# Side chains at a minibinder interface

The target is a polymerase nucleotidyl transferase domain-containing protein from Desulfobacterales.

Target sequence: MDLYSTREDQGDEEMEISTTGELVKYLRGKKAFLREEFGVTRMGVFGSFAQDGQTPKSDIDLVVEIEKSKKNIHTFLQLRRLLESELSRKVDLGFERSMKPIVRERIKGKVIYV

Starting binder, 63 residues: QLLLNLTKEDEELIFRLFFRYIDSEEKMEEFIEFFLEVPGLSEEDRATLRRIYRKYRRIAQQQ

Here is the predicted structure of the unmutated complex.
Amino acid sequence: MDLYSTREDQGDEEMEISTTGELVKYLRGKKAFLREEFGVTRMGVFGSFAQDGQTPKSDIDLVVEIEKSKKNIHTFLQLRRLLESELSRKVDLGFERSMKPIVRERIKGKVIYV
Amino acid sequence: QLLLNLTKEDEELIFRLFFRYIDSEEKMEEFIEFFLEVPGLSEEDRATLRRIYRKYRRIAQQQ
């Protein structure tokens, strides 16, 4: 008898995130991994999910900070792809501290930090 | 060789990053030098990134 059969990579269960609380819980649980693998030092949710206005088709809007040694387009795209794969939704990813002032003002006070 | 495997959605996101973050020549140089100049990046990816940058530049100069 062999209890260590083939690994399954096809998730039988897709991550179903429909509420802000579920999204925040997921991100908090991933915090150490995202720090280690992608250098993420800060994360925040904004947009519809931060204001409880999301629908089943809503994108997830995130702002992050990434440590300088890992902050490049390759890391950025790989991070976005991981999140989209696990959350089964489009992810709009941005850098909060580098935003133009006018863009930053639009989300000021509307970011839920995790 | 490092391949980004850029999709159309990736290109649109990169284009939006230019608009969100660049408000001066200094910020533009910083963004290009540290974010887009990845060692080992394929020539095809470099050409695509330059094309997106030129599109941004043209539109930004009209404003």

The target's site includes helical residues Ile73, His74, Phe76, Leu77, Arg80, Arg81 and Ser98, strand residue Asp92, and loop residues Lys68, Lys71, Asn72, Phe95, Met99 and Lys100. All structures and binding effects here are computed estimates that experiments would need to confirm.

Each mutant carries replacements in the binder and is compared with the parent sequence, the best design up to that point.

## D10Y/F35Y

Could D10Y/F35Y weaken the predicted interaction? Yes, greatly, and no reliable bound structure emerges. In the parent, first-helix Asp10 forms salt bridges with target Arg80 and Arg81, while second-helix Phe35 rests against target Asn72, Ile73, Phe76 and Phe95. Tyrosine removes the charge at one position and adds a hydroxyl near nonpolar surface at the other; either could be responsible.

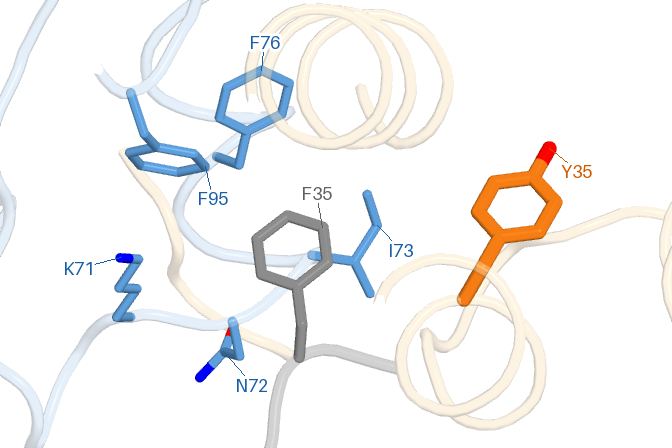
F35Y overlaid on the parent pose near target Ile73, Phe76 and Phe95, with the old side chain gray, the new one orange and target residues blue. Here and below, any dashes link polar atoms that lie close in one sampled model; a bond that most other predictions lack is treated as absent in the text.

## Y21E

After Y21E, is the binder expected to bind more or less avidly? Far less, it seems, with its placement now uncertain. Loop residue Tyr21 lies against target Phe95 and Ser98. A charged glutamate is probably a poorer cover for that patch in this parent.

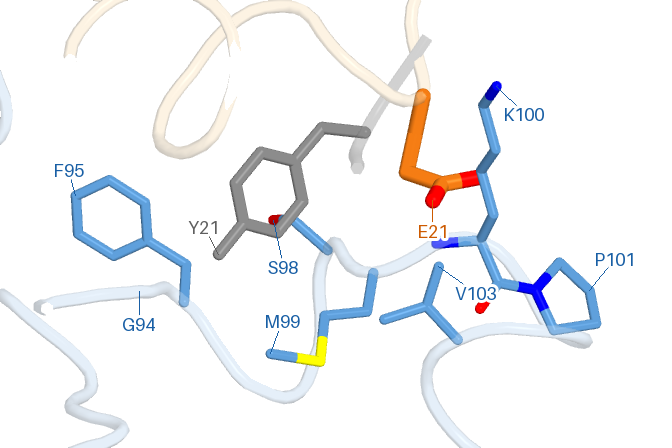
Y21E overlaid on the parent pose near target Phe95, Ser98 and Lys100.

## L4R

Compare L4R with the parent: which is predicted to bind more tightly? The parent, by a wide margin; the mutant finds no dependable pose. Leu4, in the N-terminal loop, contacts target Ile73, His74 and Leu77, and its backbone hydrogen-bonds to target Arg81. Arginine likely suits this largely nonpolar patch poorly.

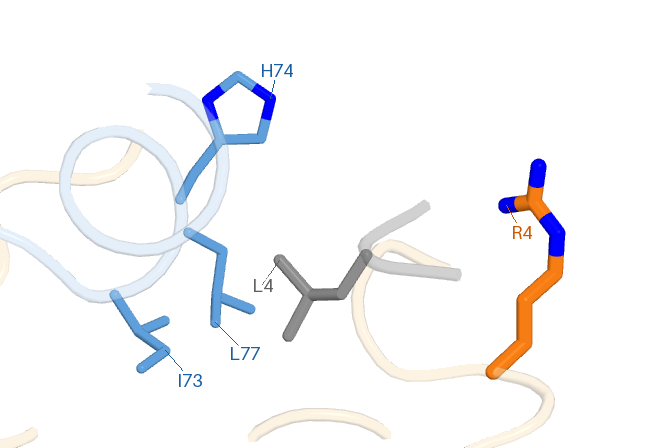
L4R overlaid on the parent pose beside target Ile73, His74 and Leu77.

## N5W

A quick check on N5W: predicted gain, loss or wash? A large loss, leaving the complex ill-defined. Loop residue Asn5 hydrogen-bonds to target Arg81 through its backbone, so its contacts alone do not explain this. Bulky tryptophan may disturb the loop's shape.

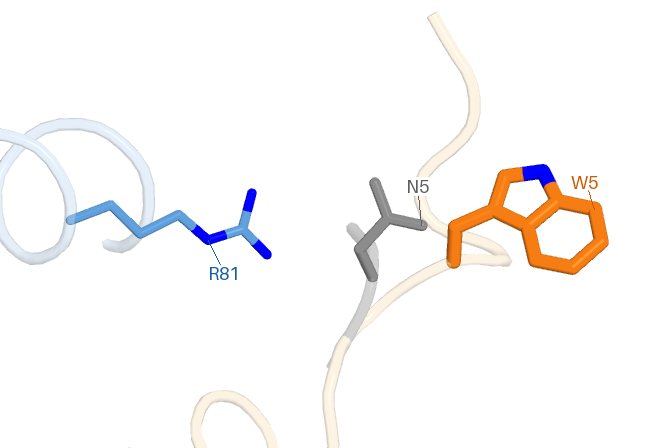
N5W near target Arg81.

## L2M

Does L2M weaken the modelled interaction? Yes, it does. Leucine and methionine both meet target His74 from the N-terminal loop, so the contacts offer no clear reason.

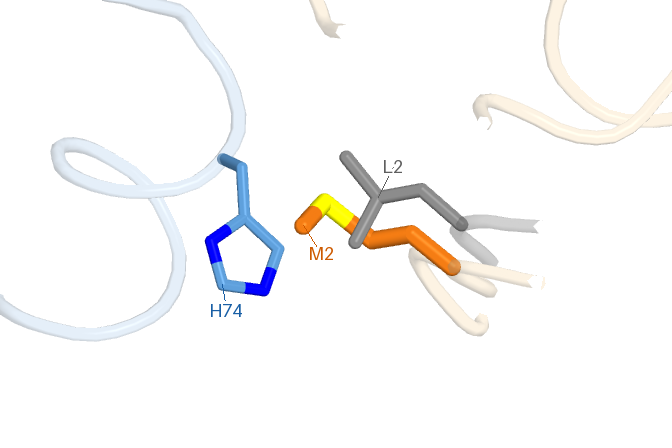
L2M beside target His74.

## L3K/Y21L

Could L3K/Y21L weaken the predicted interaction? Unlikely; it should strengthen it, and this mutant becomes the parent sequence. Loop residue Leu3 has no lasting target contact, and Lys3 only grazes target His74. Leu21 keeps the tyrosine's contact with target Ser98 but loses Phe95.

Elsewhere, binder Glu33 gains a salt bridge with target Lys68, Leu4 leaves target Ile73 and Leu77, and Phe19 loses its backbone hydrogen bond to target Lys100. In this parent, binder Phe34 occupies the patch that Phe35 covers in the starting design. Neither replacement can be credited alone.

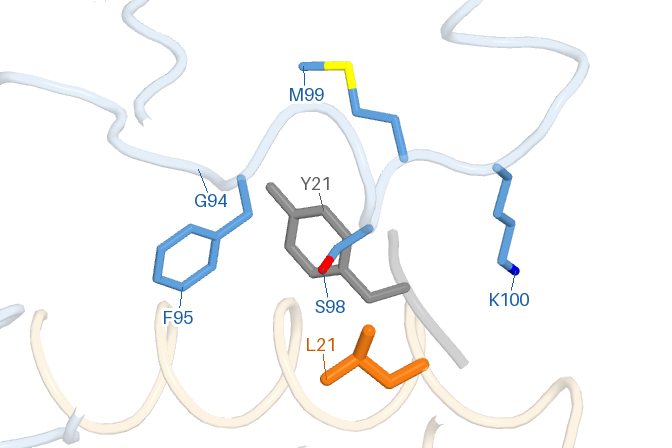
Y21L near target Phe95, Ser98 and Lys100.

## L13F

After L13F, is modelled binding more or less avid? Less, it seems. First-helix Leu13 nestles against target Phe76 and Arg80. Phenylalanine also reaches target Leu77, but binder Arg16 loses its salt bridge with target Asp92. The larger ring may nudge the helix out of its preferred position.

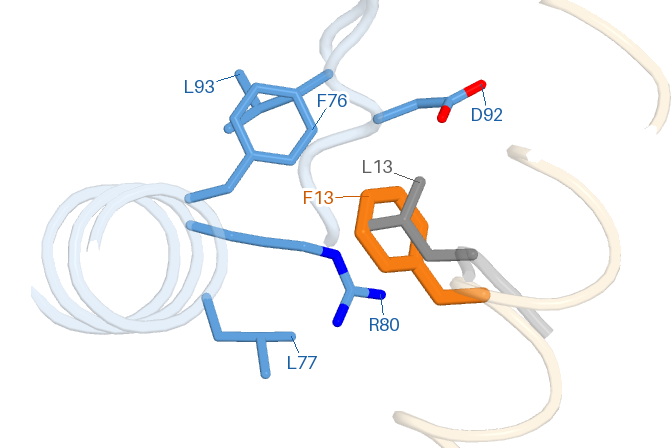
L13F among target Phe76, Leu77, Arg80 and Asp92.

## L4G/F35H

Which should bind more tightly, L4G/F35H or the parent? The parent, by far, as the mutant has no convincing bound arrangement. Glycine removes the side chain that meets target His74 and may loosen the loop. Histidine puts a more polar ring where Phe35 touches target Ile73. Their effects cannot be separated.

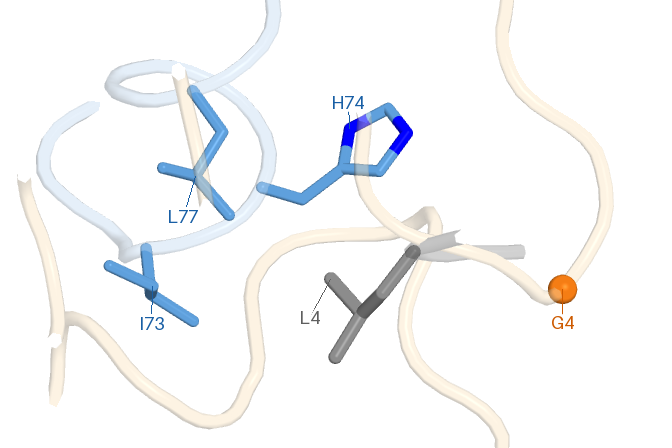
L4G overlaid on the parent pose beside target Ile73, His74 and Leu77.

## E9Q/P39N

Is E9Q/P39N a predicted gain, loss or wash? A heavy loss, with docking unresolved. First-helix Glu9 pairs with target Lys90, though it also sits near the like charge of target Glu84; glutamine removes both electrostatic effects. Pro39 only brushes target Asn72, but its rigidity may shape the binder's loop. Either replacement could matter.

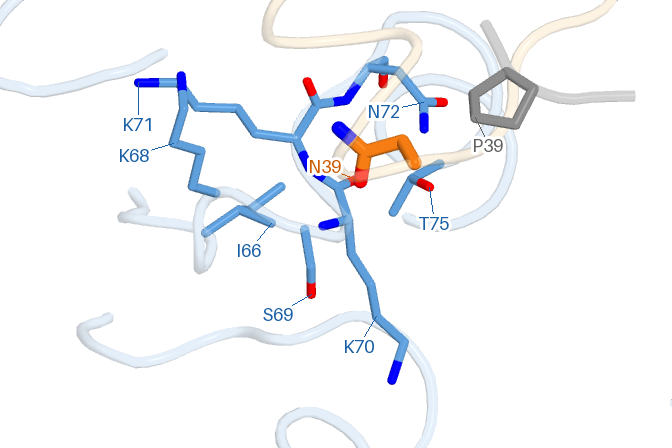
P39N overlaid on the parent pose near target Lys71 and Asn72.

## I14F/L17W

Does I14F/L17W weaken the computed interaction? Yes. On the first helix, Ile14 contacts target Ile73 and Leu17 contacts target Phe76. Phe14 additionally reaches target Phe76 and Leu77, and Trp17 reaches target Phe95. Binder Arg20 gains a backbone hydrogen bond to target Lys100, but Arg16 loses target Asp92, and binder Lys27 approaches the like-charged target Arg104. The added bulk seems to cost more than it contributes.

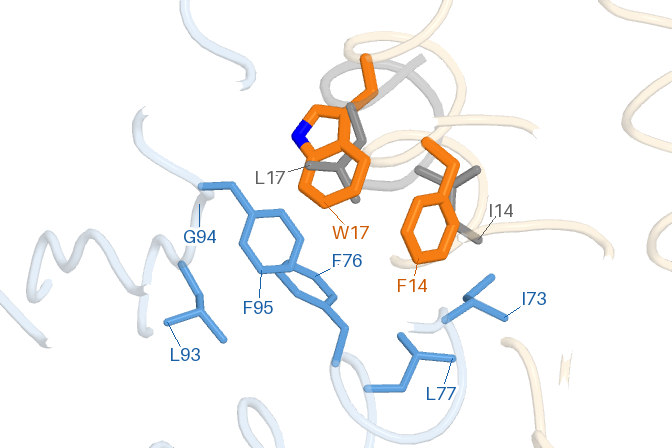
I14F and L17W against target Ile73, Phe76, Leu77 and Phe95.

## L2I/F34L

Could L2I/F34L weaken the modelled interaction? Yes, it likely does. Ile2 still meets target His74. Second-helix Phe34 spans target Lys71, Asn72, Ile73, Phe76 and Phe95, with a backbone hydrogen bond to Ile73, whereas Leu34 merely skims Lys71 and Asn72. Binder Glu33 also loses its salt bridge. Gains at binder Leu4, Phe19 and Leu21 do not compensate. The missing ring is the likelier cause, though it is not tested alone.

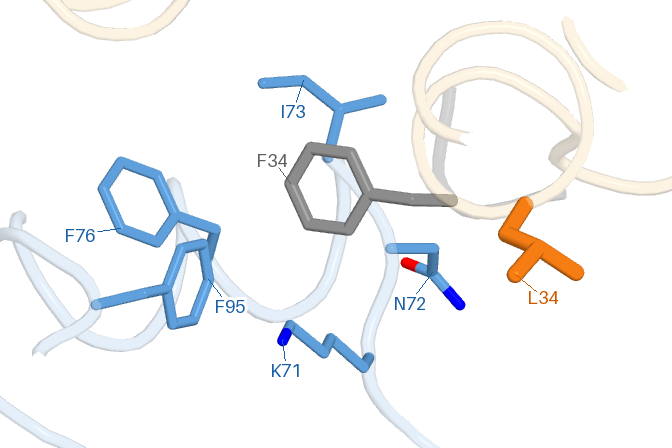
F34L near target Lys71, Asn72, Ile73, Phe76 and Phe95.

## L4D

After L4D, is predicted binding more or less avid? Much less, and no trustworthy pose remains. Short, charged aspartate replaces the leucine against target His74. Since both charges fare badly here, nonpolar bulk is probably what this position needs.

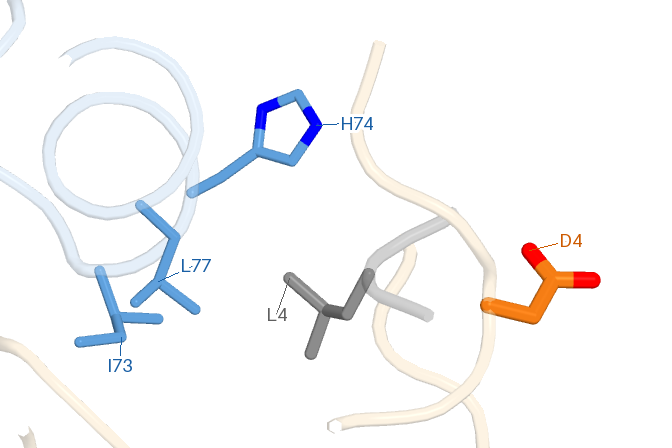
L4D beside target Ile73, His74 and Leu77.

## L13K

Compare L13K with the parent: which is expected to hold more tightly? The parent, by a long way; the mutant's position is unsettled. Lysine brings positive charge to where leucine meets target Phe76 and Arg80, probably disrupting nonpolar contact and repelling the arginine.

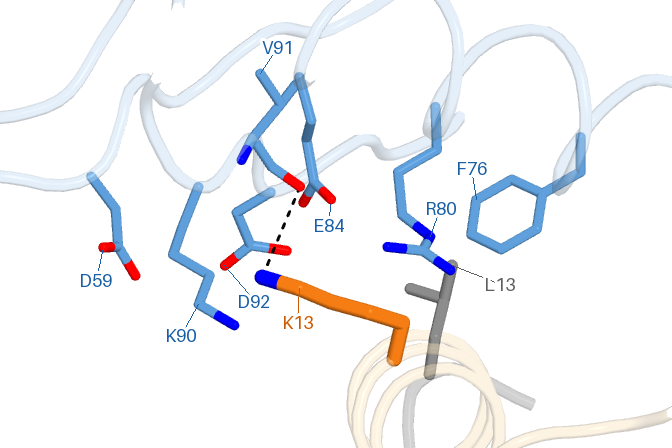
L13K near target Phe76, Arg80 and Asp92.

## I22V

A quick check on I22V: computed gain, loss or wash? A gain, and this mutant becomes the parent sequence. Loop residue Ile22 has no persistent target contact in the preceding parent. Val22 settles against target Met99 and Lys100 and makes a backbone-to-backbone hydrogen bond with target Ser98. Binder Phe19 regains its hydrogen bond to Lys100, while Leu21 eases off Ser98. The smaller side chain plausibly lets the loop sit closer.

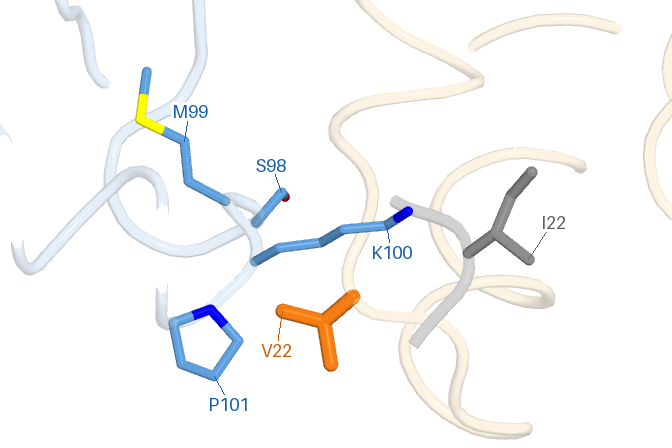
I22V beside target Ser98, Met99 and Lys100, with the old binder overlaid on the new pose.

## L21E/F34M

Does L21E/F34M weaken the predicted interaction? Yes. Leu21 only lightly meets target Ser98 and Lys100, whereas Glu21 lies against target Phe95 and Ser98 and hydrogen-bonds to the serine, so glutamate can be accommodated in this background. Met34, however, keeps only a glancing contact with target Lys71. Binder Val22 loses its Ser98 bond and Glu33 its salt bridge, despite new contacts for Leu4. The resemblance to L2I/F34L points toward the lost ring without proving it.

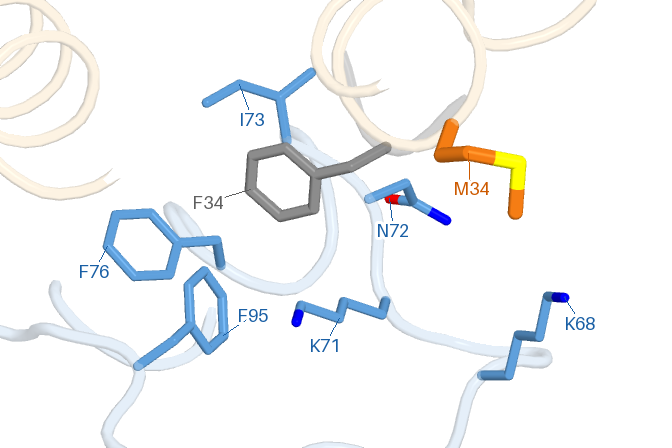
F34M near target Lys71, Ile73, Phe76 and Phe95.

## D10M/E33M

Could D10M/E33M weaken the computed interaction? Yes, severely, leaving no credible complex. Asp10 pairs with target Arg80 and Arg81, and second-helix Glu33 with target Lys68. Neutral methionine can sustain none of these salt bridges, though each position's share of the loss is unknown.

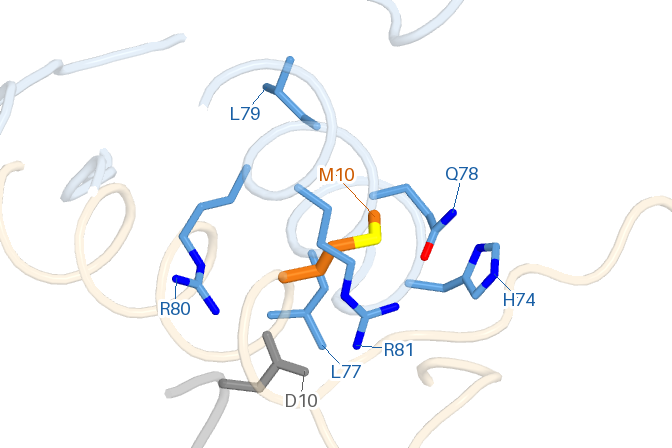
D10M overlaid on the parent pose near target Leu77, Arg80 and Arg81.

## L13F/R20K

After L13F/R20K, is modelled binding more or less avid? Less, it appears. Lys20, on the first helix, preserves the arginine's salt bridge with target Asp92 and backbone bond with target Lys100. Phe13 adds target Leu77 and Leu93 to the leucine's contacts, and binder Leu21 returns to target Ser98, but Glu33 loses target Lys68. The earlier result for L13F alone makes the ring the stronger suspect.

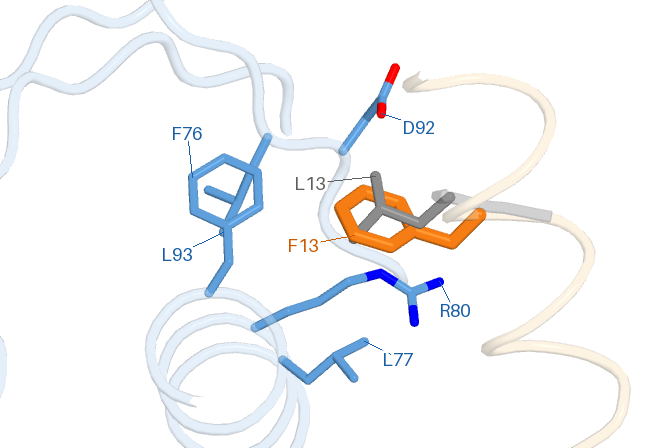
L13F among target Phe76, Leu77, Arg80 and Leu93.

## F31Y

Which is predicted to bind more tightly, F31Y or the parent? The parent, by a large margin. Neither side chain at this second-helix position keeps contact with the target. Binder Val22 loses its Ser98 bond and Lys100 contact, while Asp23 pairs with target Lys100 and Leu4 reaches target Leu77. These shifts hardly explain so large an effect; the hydroxyl may disturb the binder's own core.

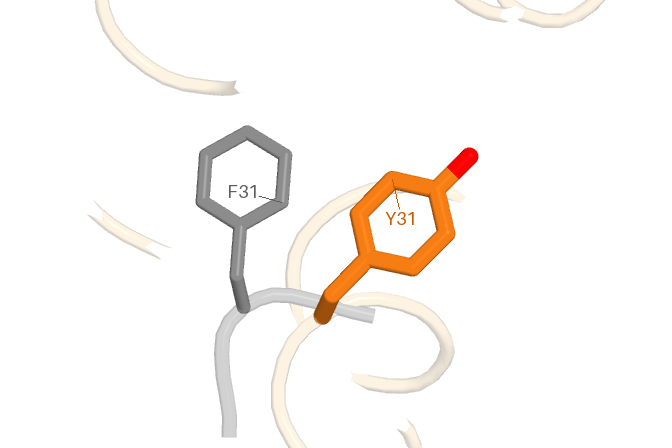
F31Y, with no target residue near enough to be drawn.

## The resulting design

The best design carries L3K/Y21L/I22V. It is predicted to bind far better than the starting binder, with a confidently modelled interface.

Final sequence: QLKLNLTKEDEELIFRLFFRLVDSEEKMEEFIEFFLEVPGLSEEDRATLRRIYRKYRRIAQQQ

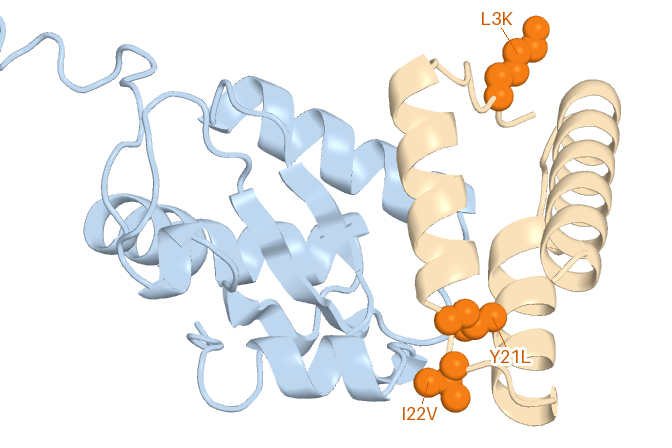
The final complex, with the target pale blue, the binder pale orange and side chains that differ from the start as orange spheres.

## What this target wants

The predictions favor a fitted nonpolar center: binder Leu13, Ile14 and Leu17 against target Ile73 and Phe76, with an aromatic ring at binder position 34 reaching target Phe95. They prefer leucine at binder positions 2 and 4 by target His74, and valine at 22 against the target's Ser98–Lys100 stretch.

Around that center, the favored design pairs binder Asp10 with target Arg80 and Arg81, Glu33 with target Lys68, and Arg16 and Arg20 with target Asp92. Evidence for individual salt bridges is indirect, because these positions change only in paired replacements or not at all.

The models disfavor charge at binder positions 4 and 13, larger rings along the first helix's contact face, tryptophan at 5 and tyrosine at 31. Extra contacts alone do not ensure better predicted binding, and a residue that never touches the target can still matter greatly.